Tuning an antibody against a bacterial N-acetyltransferase

The target is an N-acetyltransferase from the bacterial family Paenibacillaceae, and the binder is an antibody Fv with a heavy and a light chain. The site spans a helix-and-loop stretch, where acidic residues mix with leucines and isoleucine, and neighboring strands bearing aromatic and charged side chains.

Target sequence: MEIIRVTTDEQLKECLSVRKEVFVDEQNVPLELEIDELDASHQSGHHFLIREGGKAIAAARWKPYEENRAKLQRIAVLKSSRGTGLGSVLVQAMEAQAKELGYTGAVLDAQCQAEPFYKKIGYETIPGEPFDDAGILHVRMVKPL

Starting antibody: VH: QVQLQESGPGLVKPSETLSLTCTVSGFDGTKYAVHWVRQAPGKGLEWLGVIYGGEYTYYNTPFTSRLTISVDTSKNQFSLKLSSVTAADTAVYYCARSEDKIFDHWGQGTLVTVSS VL: EIVLTQSPDFQSVTPKEKVTITCRASQSVFPELHWYQQKPDQSPKLLIKHANTLESGIPSRFSGSGSGTDFTLTINSLEAEDAATYYCQQSFKHRLTFGQGTKLEIK

The predicted pose of the binder on its target:
């Protein structure tokens, strides 16, 4: 298993392929809503990739956010690779980079069914009703770094 | 210094296609989101759509059948085409750069009048 | 679609007064609410991002507050050059929307 801080556009394309399979093909998110300016080049965002046997199996990214927080986004694990802890590996890798760069907190919008997972790794749900994003209910969660 | 500048015809006949160009400098247009926003005379701002990374587009719902946004990367130029125009499409048209869907740089705007 | 409703639509104001403009969202946008100033015959200019973060180069008499559905732009000690139309904009949903605008004129 190889955990990669993305530094090339080739690696970024692998990230986008994983995200397309998970969000677009599996979850029916329109492609034009999945892709944004942070995907323009490997330098446009903080992208992470996991490979196993040379195959990309998980991807995520983060961006600077308000109040000196890192906003974690686009956390995707291929269906065949779920249940093996890859989500927590991605989150921890992003948190480590954000902390190295001086960020003091993390924020994410979790699909409601994933809320228990993020609670186990130290996230707390902020007050408020779940909200819809691309047809899937979410809650906002935060963690100090 | 980041700059965006709109250009194109100021007068378009009803039922024809409105066509505008946005020339950008001071940044790589393929690495940022570039949007089109319009403002009818005396009215508020209306977001039309965006192009990301020189490739991906997303259009505001009322315009999905009439609007095309594109880029010519060799010229650092973005294009807007709006087909089948009516007098309701008379507006000042802006191109704007965003960071995190927040418009940090705007062109000066160009007025397009739709009239027979 | 997230509808942003500003209040008031129009206000005649006196220099050095404190001015308050509100923006109400039809559903929560968290802090993804931004403010722009548009002077006559000019392009919009970003003032405040994420509800309360002042953009670089903007005078400190401008401030923003709120989260969720209710947001406020405040101008402490209004100056003559602040005569403009002010817009809120949300970036929480992919379909970006603006408020209808609030026009400030100097008496």
């Amino acid at each position: 298993m190889e955990i990669i801080r993305v530094t090339t556009d080739e690696q970024l394309k692998e990230c986008l392929s994983v995200r397309k399979e998970v969000f677009v093909d599996e979850q029916n998110v329109p492609l034009e809503l999945e892709i944004d300016e942070l995907d323009a080049s490997h330098q446009s965002g903080h992208h992470f990739l996991i490979r196993e046997g040379g195959k990309a199996i998980a991807a995520a990214r983060w961006k600077p956010y308000e109040e000196n927080r890192a906003k974690l986004q686009r956390i995707a694990v291929l269906k065949s690779s779920r249940g093996t802890g890859l989500g927590s590996v991605l989150v921890q890798a992003m948190e480590a980079q954000a902390k190295e760069l001086g960020y003091t907190g993390a924020v994410l919008d979790a699909q409601c069914q994933a809320e228990p997972f993020y609670k186990k790794i130290g996230y707390e749900t902020i007050p408020g009703e779940p909200f819809d994003d691309a047809g899937i209910l979410h809650v906002r969660m935060v963690k100090p770094l | 210094q980041v700059q965006l500048q709109e250009s194109g015809p100021g007068l378009v006949k009803p039922s024809e296609t409105l066509s505008l160009t946005c020339t950008v400098s001071g940044f790589d247009g393929t690495k940022y989101a570039v949007h089109w926003v319009r403002q009818a005379p005396g009215k508020g701002l209306e977001w039309l759509g965006v192009i990301y990374g020189g490739e991906y587009t997303y259009y505001n719902t009322p315009f999905t059948s009439r609007l095309t946004i594109s880029v010519d990367t060799s010229k650092n130029q973005f294009s807007l085409k709006l087909s089948s125009v009516t007098a309701a499409d008379t507006a000042v048209y802006y191109c704007a750069r965003s960071e995190d869907k927040i418009f940090d740089h705007w062109g000066q705007g160009t007025l397009v009048t739709v009239s027979s | 679609e997230i509808v942003l409703t500003q209040s008031p639509d129009f206000q005649s104001v006196t220099p050095k007064e404190k001015v308050t403009i509100t923006c109400r969202a039809s559903q929560s946008v968290f802090p993804e609410l931004h403010w722009y100033q548009q002077k006559p015959d000019q392009s919009p200019k970003l003032l405040i991002k994420h509800a309360n973060t002042l953009e670089s180069g903007i005078p400190s008499r401008f401030s923003g507050s709120g989260s969720g559905t209710d947001f406020t732009l405040t101008i402490n000690s209004l100056e003559a050059e602040d005569a403009a139309t002010y817009y809120c904009q949300q970036s929480f949903k992919h379909r970006l929307t603006f408020g209808q605008g609030t026009k400030l004129e100097i008496k």

All structures and binding outcomes here are computer predictions, not measurements. Residues are numbered sequentially along each chain, and each variant is built on and compared with the template, the best design so far.

What does light Lys93→Tyr do? The lysine, in CDR-L3, hydrogen-bonds to the backbone of target Asp132. Predicted affinity rises, and this variant becomes the template. The tyrosine gives up that bond and only grazes target Phe131 and Asp132, while heavy Asp100 stops packing against target Lys63. These contacts do not explain the gain.

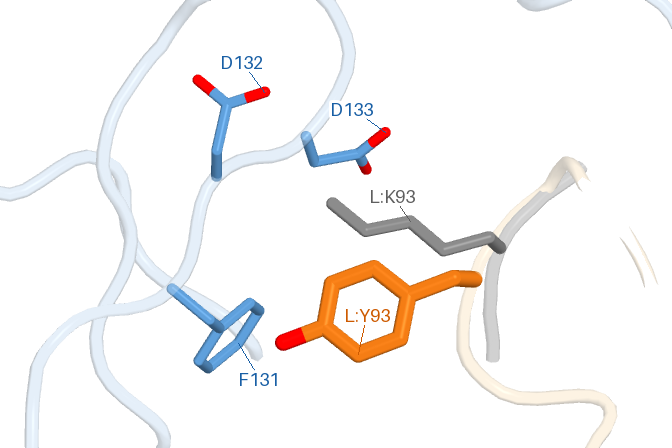
Light Lys93→Tyr beside target Phe131, Asp132 and Asp133, with the old side chain gray, the new one orange and target residues blue. Each close-up shows one of several predicted models, with close polar atoms joined by dashes; the description keeps to bonds found in a majority of the models.

How about light Glu32→Asp with light Asn52→Lys? The CDR-L1 glutamate rests against and hydrogen-bonds to target Tyr65, and forms salt bridges with target Lys71 and Arg140. The CDR-L2 asparagine brushes target Glu66. The pair raises predicted affinity, and both mutations are carried forward.

The shorter aspartate keeps its hold on target Tyr65 but loses the salt bridges, and the lysine just reaches target Glu67. Heavy Tyr52 also loses its packing against target Ile35 and its bonds to the target backbone. Added positive charge near the target's glutamates may help, but neither mutation can be credited alone.

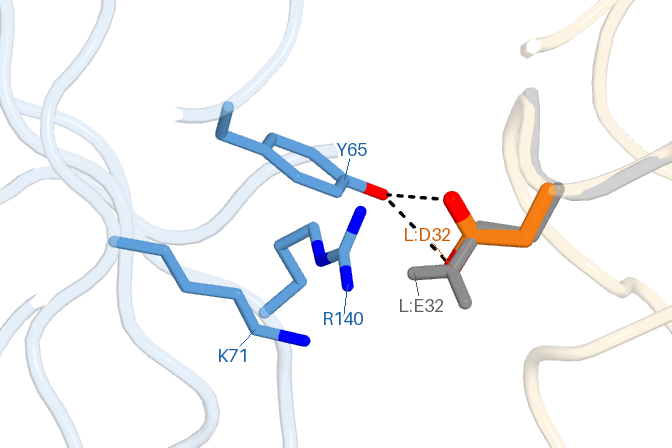
Light Glu32→Asp with target Tyr65, Lys71 and Arg140.

What happens with heavy Tyr56→Arg and light Phe30→His? The CDR-H2 tyrosine lies against target Leu31 and Ile35, and the CDR-L1 phenylalanine against target Ile126, Phe131 and Arg140. Predicted affinity falls sharply, so the template stays. The antibody can no longer be placed reliably on the target, leaving no new contacts to read. Both rings cover largely hydrophobic patches that probably suit polar replacements poorly, though either change could dominate.

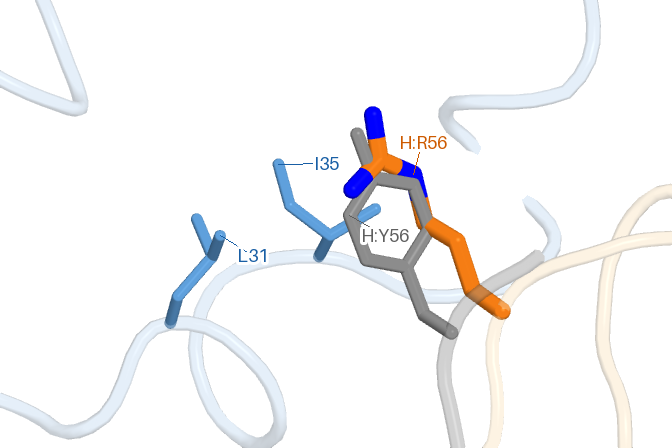
Heavy Tyr56→Arg with target Leu31 and Ile35.

Does it matter if heavy Lys31→His is paired with light Tyr93→Met? The CDR-H1 lysine touches target Ser41, and the tyrosine skims target Phe131 and Asp132. Predicted affinity is about the same, and neither mutation is kept. Histidine settles against target Ala40, while methionine makes faint contact with target Asp132. Both positions seem to allow some variety, and light 93 may not need a ring.

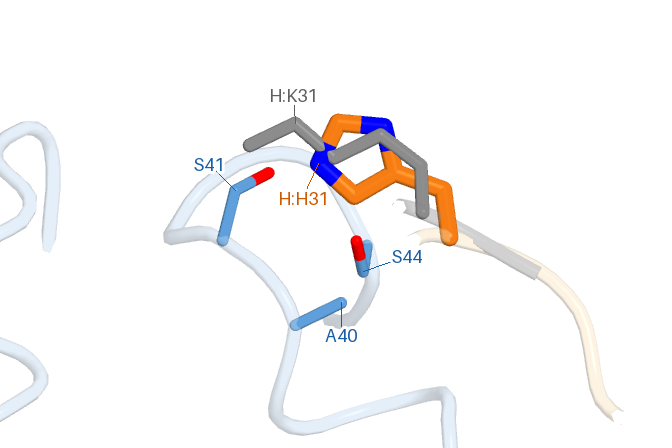
Heavy Lys31→His with target Ala40, Ser41 and Ser44.

What comes of heavy Tyr52→Phe and light Ala51→Ser? This CDR-H2 tyrosine sits against target Asp36 and Glu37, whereas the CDR-L2 alanine has no consistent target contact. There is a large fall in predicted affinity, and the variant is set aside.

Phenylalanine keeps those neighbors and adds target Ile35, and new hydrogen bonds link heavy Lys31 to target Ser44 and heavy Ser98 to target Glu37. However, heavy Tyr56 leaves target Leu31, and light Phe30 leaves target Phe131 and Arg140. The missing hydroxyl or the new serine may shift the antibody enough to loosen its aromatic packing.

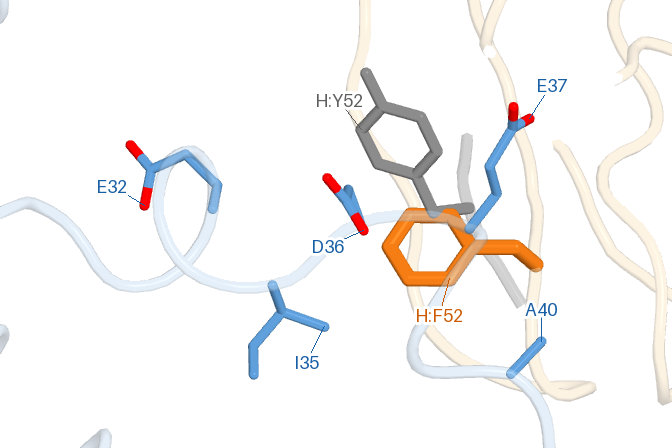
Heavy Tyr52→Phe with target Glu32, Ile35, Asp36, Glu37 and Ala40.

And heavy Tyr52→Arg, together with heavy Lys31→Gln? In the template, the tyrosine meets target Asp36 and Glu37, and the lysine meets target Ser41. Predicted affinity holds roughly level, leaving the template unchanged. Arginine lies against target Asp36 and hydrogen-bonds to the backbone of target Glu32, while glutamine lightly contacts target Glu37, Ala40, Ser41 and Ser44. A long side chain with a hydrogen-bonding tip can plausibly stand in for tyrosine on this acidic stretch.

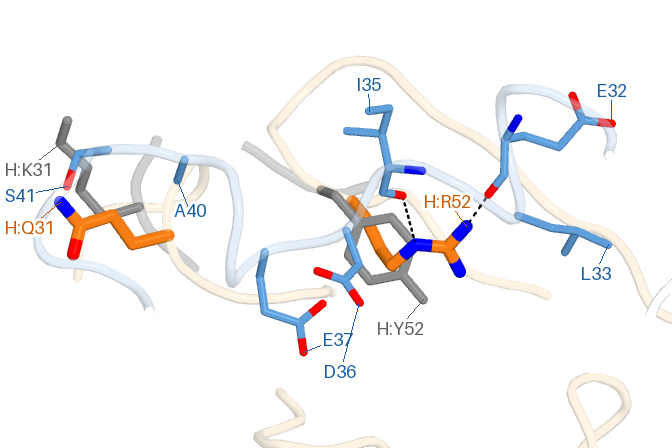
Heavy Tyr52→Arg and Lys31→Gln with target residues including Glu32, Asp36, Glu37, Ala40 and Ser41.

How do heavy Tyr58→Phe and light Tyr93→Arg fare? Heavy Tyr58, in CDR-H2, leans on target Leu33, and light Tyr93 grazes target Phe131 and Asp132. Predicted affinity falls, and both tyrosines stay. Phenylalanine contacts target Glu32 and Leu33, and arginine bonds to the backbone of target Asp132. Light His94 trades its hydrogen bond with target Asp133 for one with the backbone of target Leu33. Arginine echoes the starting lysine, suggesting that positive residues suit light 93 less well, although the lost hydroxyl could also matter.

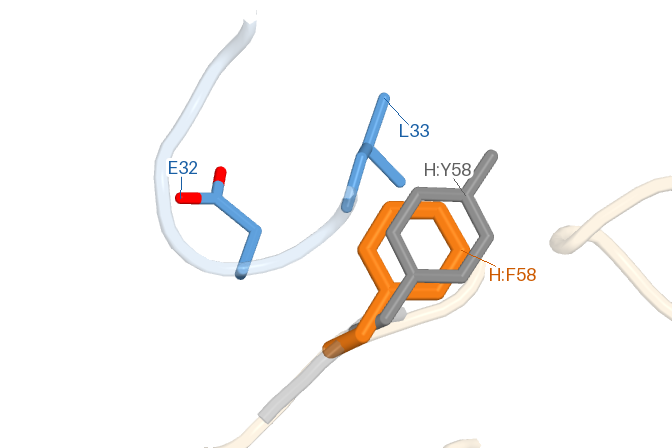
Heavy Tyr58→Phe with target Glu32 and Leu33.

What is the effect of heavy Tyr32→Ala with heavy Gly53→Asn? The CDR-H1 tyrosine hardly reaches target Glu37, and the CDR-H2 glycine only brushes target Ala40. Here predicted affinity rises, and both mutations join the template. Alanine remains at the fringe of target Glu37, but asparagine fits against target Ala40 and hydrogen-bonds to the backbone of target Asp36. Filling the space beside glycine is a plausible reason, though removing the bulky tyrosine may contribute.

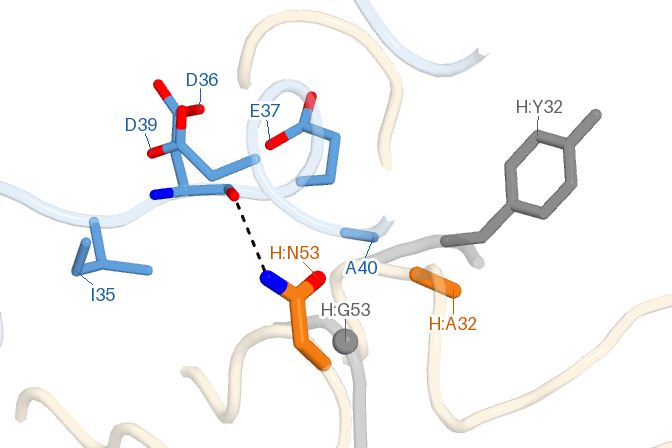
Heavy Gly53→Asn and Tyr32→Ala with target Ile35, Asp36, Glu37, Asp39 and Ala40.

Where do heavy Tyr52→Trp and light Tyr93→Lys lead? Heavy Tyr52 now rests on target Asp36, while light Tyr93 still skims target Phe131 and Asp132. Predicted affinity falls steeply, and the template is retained. Tryptophan spreads across target Glu32, Ile35 and Asp36, bonding to the Ile35 backbone, and lysine regains its bond to the target Asp132 backbone. Heavy Tyr58 loses contact with target Glu32. Undoing the favorable mutation at light 93 probably explains part of the fall, and the larger ring may crowd its neighbors.

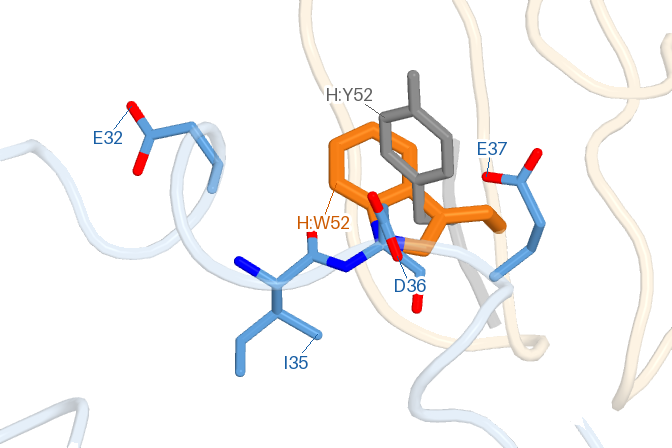
Heavy Tyr52→Trp with target Glu32, Ile35, Asp36 and Glu37.

What about heavy Asn53→Leu alone? The asparagine bonds to the backbone of target Asp36 and touches target Ala40. Little changes in predicted affinity, so asparagine stays. Leucine cannot make that bond but nestles among target Ile35, Glu37 and Ala40. Broader packing seems to make up for the polar contact.

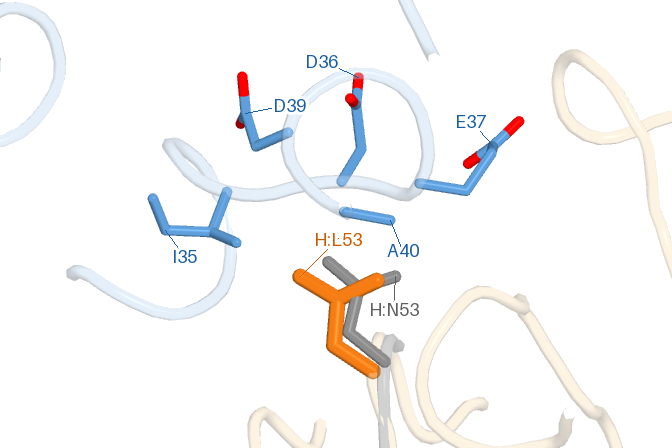
Heavy Asn53→Leu with target Ile35, Asp36, Glu37, Asp39 and Ala40.

Does heavy Thr57→Ile make a difference? This CDR-H2 threonine has only a glancing contact with target Glu32. Predicted affinity is essentially unchanged, and the mutation is not kept. Isoleucine makes the same marginal contact, so its extra hydrophobic surface probably goes unused.

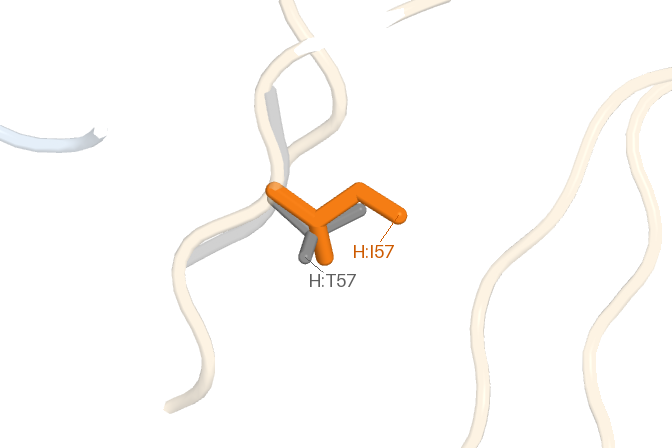
Heavy Thr57→Ile, with no target residue close enough to draw.

How does the design respond to heavy Glu99→Thr? The CDR-H3 glutamate sits just within reach of target Glu37. Predicted affinity stays about where it is, as does the template. Threonine is equally peripheral, though heavy Asp100 now packs against target Lys63. Any repulsion between the glutamates appears to cost little.

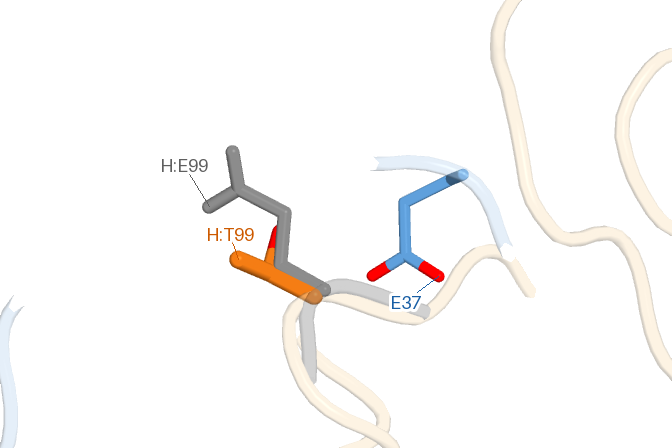
Heavy Glu99→Thr with target Glu37.

What follows from heavy Ser98→Tyr and light Thr53→Ala? The CDR-H3 serine brushes target Glu37, and the CDR-L2 threonine hydrogen-bonds to target Glu66. Predicted affinity falls far below that of the template, which stands. No dependable bound structure emerges. Tyrosine may be too large for the serine's place, and alanine has no hydroxyl to offer, but the two effects cannot be separated.

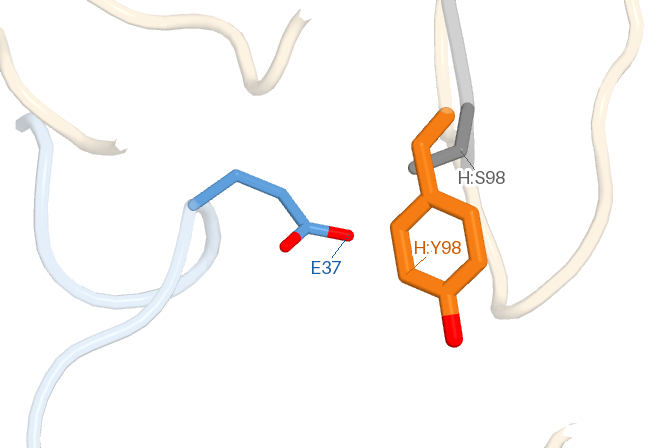
Heavy Ser98→Tyr with target Glu37, the variant overlaid on the template's pose.

What do heavy Thr57→Lys and light Asp32→Trp do together? The threonine grazes target Glu32, while the aspartate both touches and hydrogen-bonds to target Tyr65. The fall in predicted affinity is large, and neither mutation is adopted.

Lysine stays marginal, but tryptophan lies against target Asp109 and Phe131 instead of Tyr65. Light Phe30 loses target Ile126 and Arg140, and light Pro31 loses target Tyr65. New packing elsewhere, including light His50 against target Tyr65, does not compensate. The bulky ring probably displaces the light chain, although a role for the lysine is not excluded.

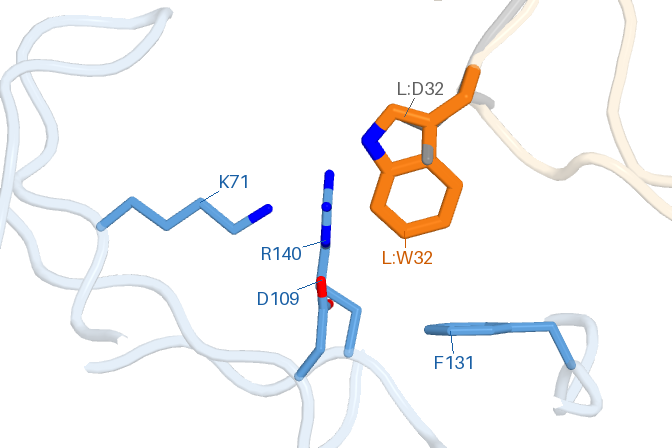
Light Asp32→Trp with target Lys71, Asp109, Phe131 and Arg140, the template antibody overlaid on the new pose.

The best design overall carries light Lys93→Tyr, Glu32→Asp and Asn52→Lys, plus heavy Tyr32→Ala and Gly53→Asn. Its predicted affinity is far above the starting antibody's, and its interface is modelled with confidence.

Final antibody: VH: QVQLQESGPGLVKPSETLSLTCTVSGFDGTKAAVHWVRQAPGKGLEWLGVIYNGEYTYYNTPFTSRLTISVDTSKNQFSLKLSSVTAADTAVYYCARSEDKIFDHWGQGTLVTVSS VL: EIVLTQSPDFQSVTPKEKVTITCRASQSVFPDLHWYQQKPDQSPKLLIKHAKTLESGIPSRFSGSGSGTDFTLTINSLEAEDAATYYCQQSFYHRLTFGQGTKLEIK

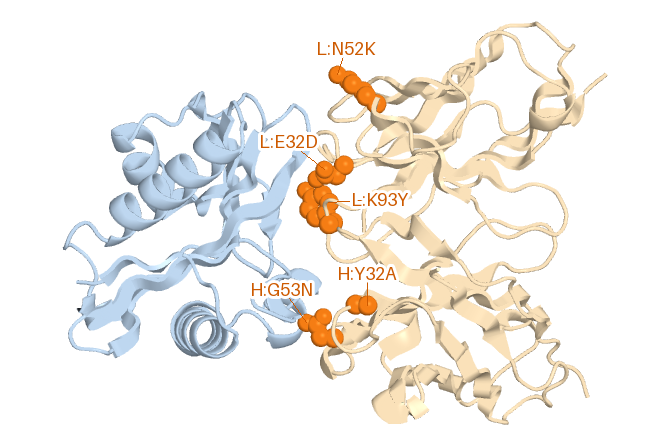
The final complex, with the target pale blue, the antibody pale orange and side chains that differ from the start as orange spheres.

The predictions favor aromatic side chains over this target's hydrophobic patches: heavy Tyr56 on target Leu31 and Ile35, heavy Tyr58 on target Leu33, and light Phe30 and Phe92 around target Phe131. Polar partners complete the modelled interface, with light Asp32 meeting target Tyr65, light Thr53 target Glu66, light His94 target Asp133, and heavy Asp100 target Lys63. Tyrosine is preferred to lysine at light 93, and asparagine and leucine serve about equally at heavy 53. Paired mutations suggest that heavy 52 suits tyrosine or arginine, while heavy 31 looks tolerant, as do heavy 57 and 99 when changed alone.

The predictions argue against polar replacements at heavy 56 and light 30, large rings at heavy 98 and light 32, phenylalanine or tryptophan at heavy 52, and removing the hydroxyl at light 53, though each warning rests on a paired change. They also disfavor lysine, and perhaps arginine, at light 93, even though both make a hydrogen bond to the target.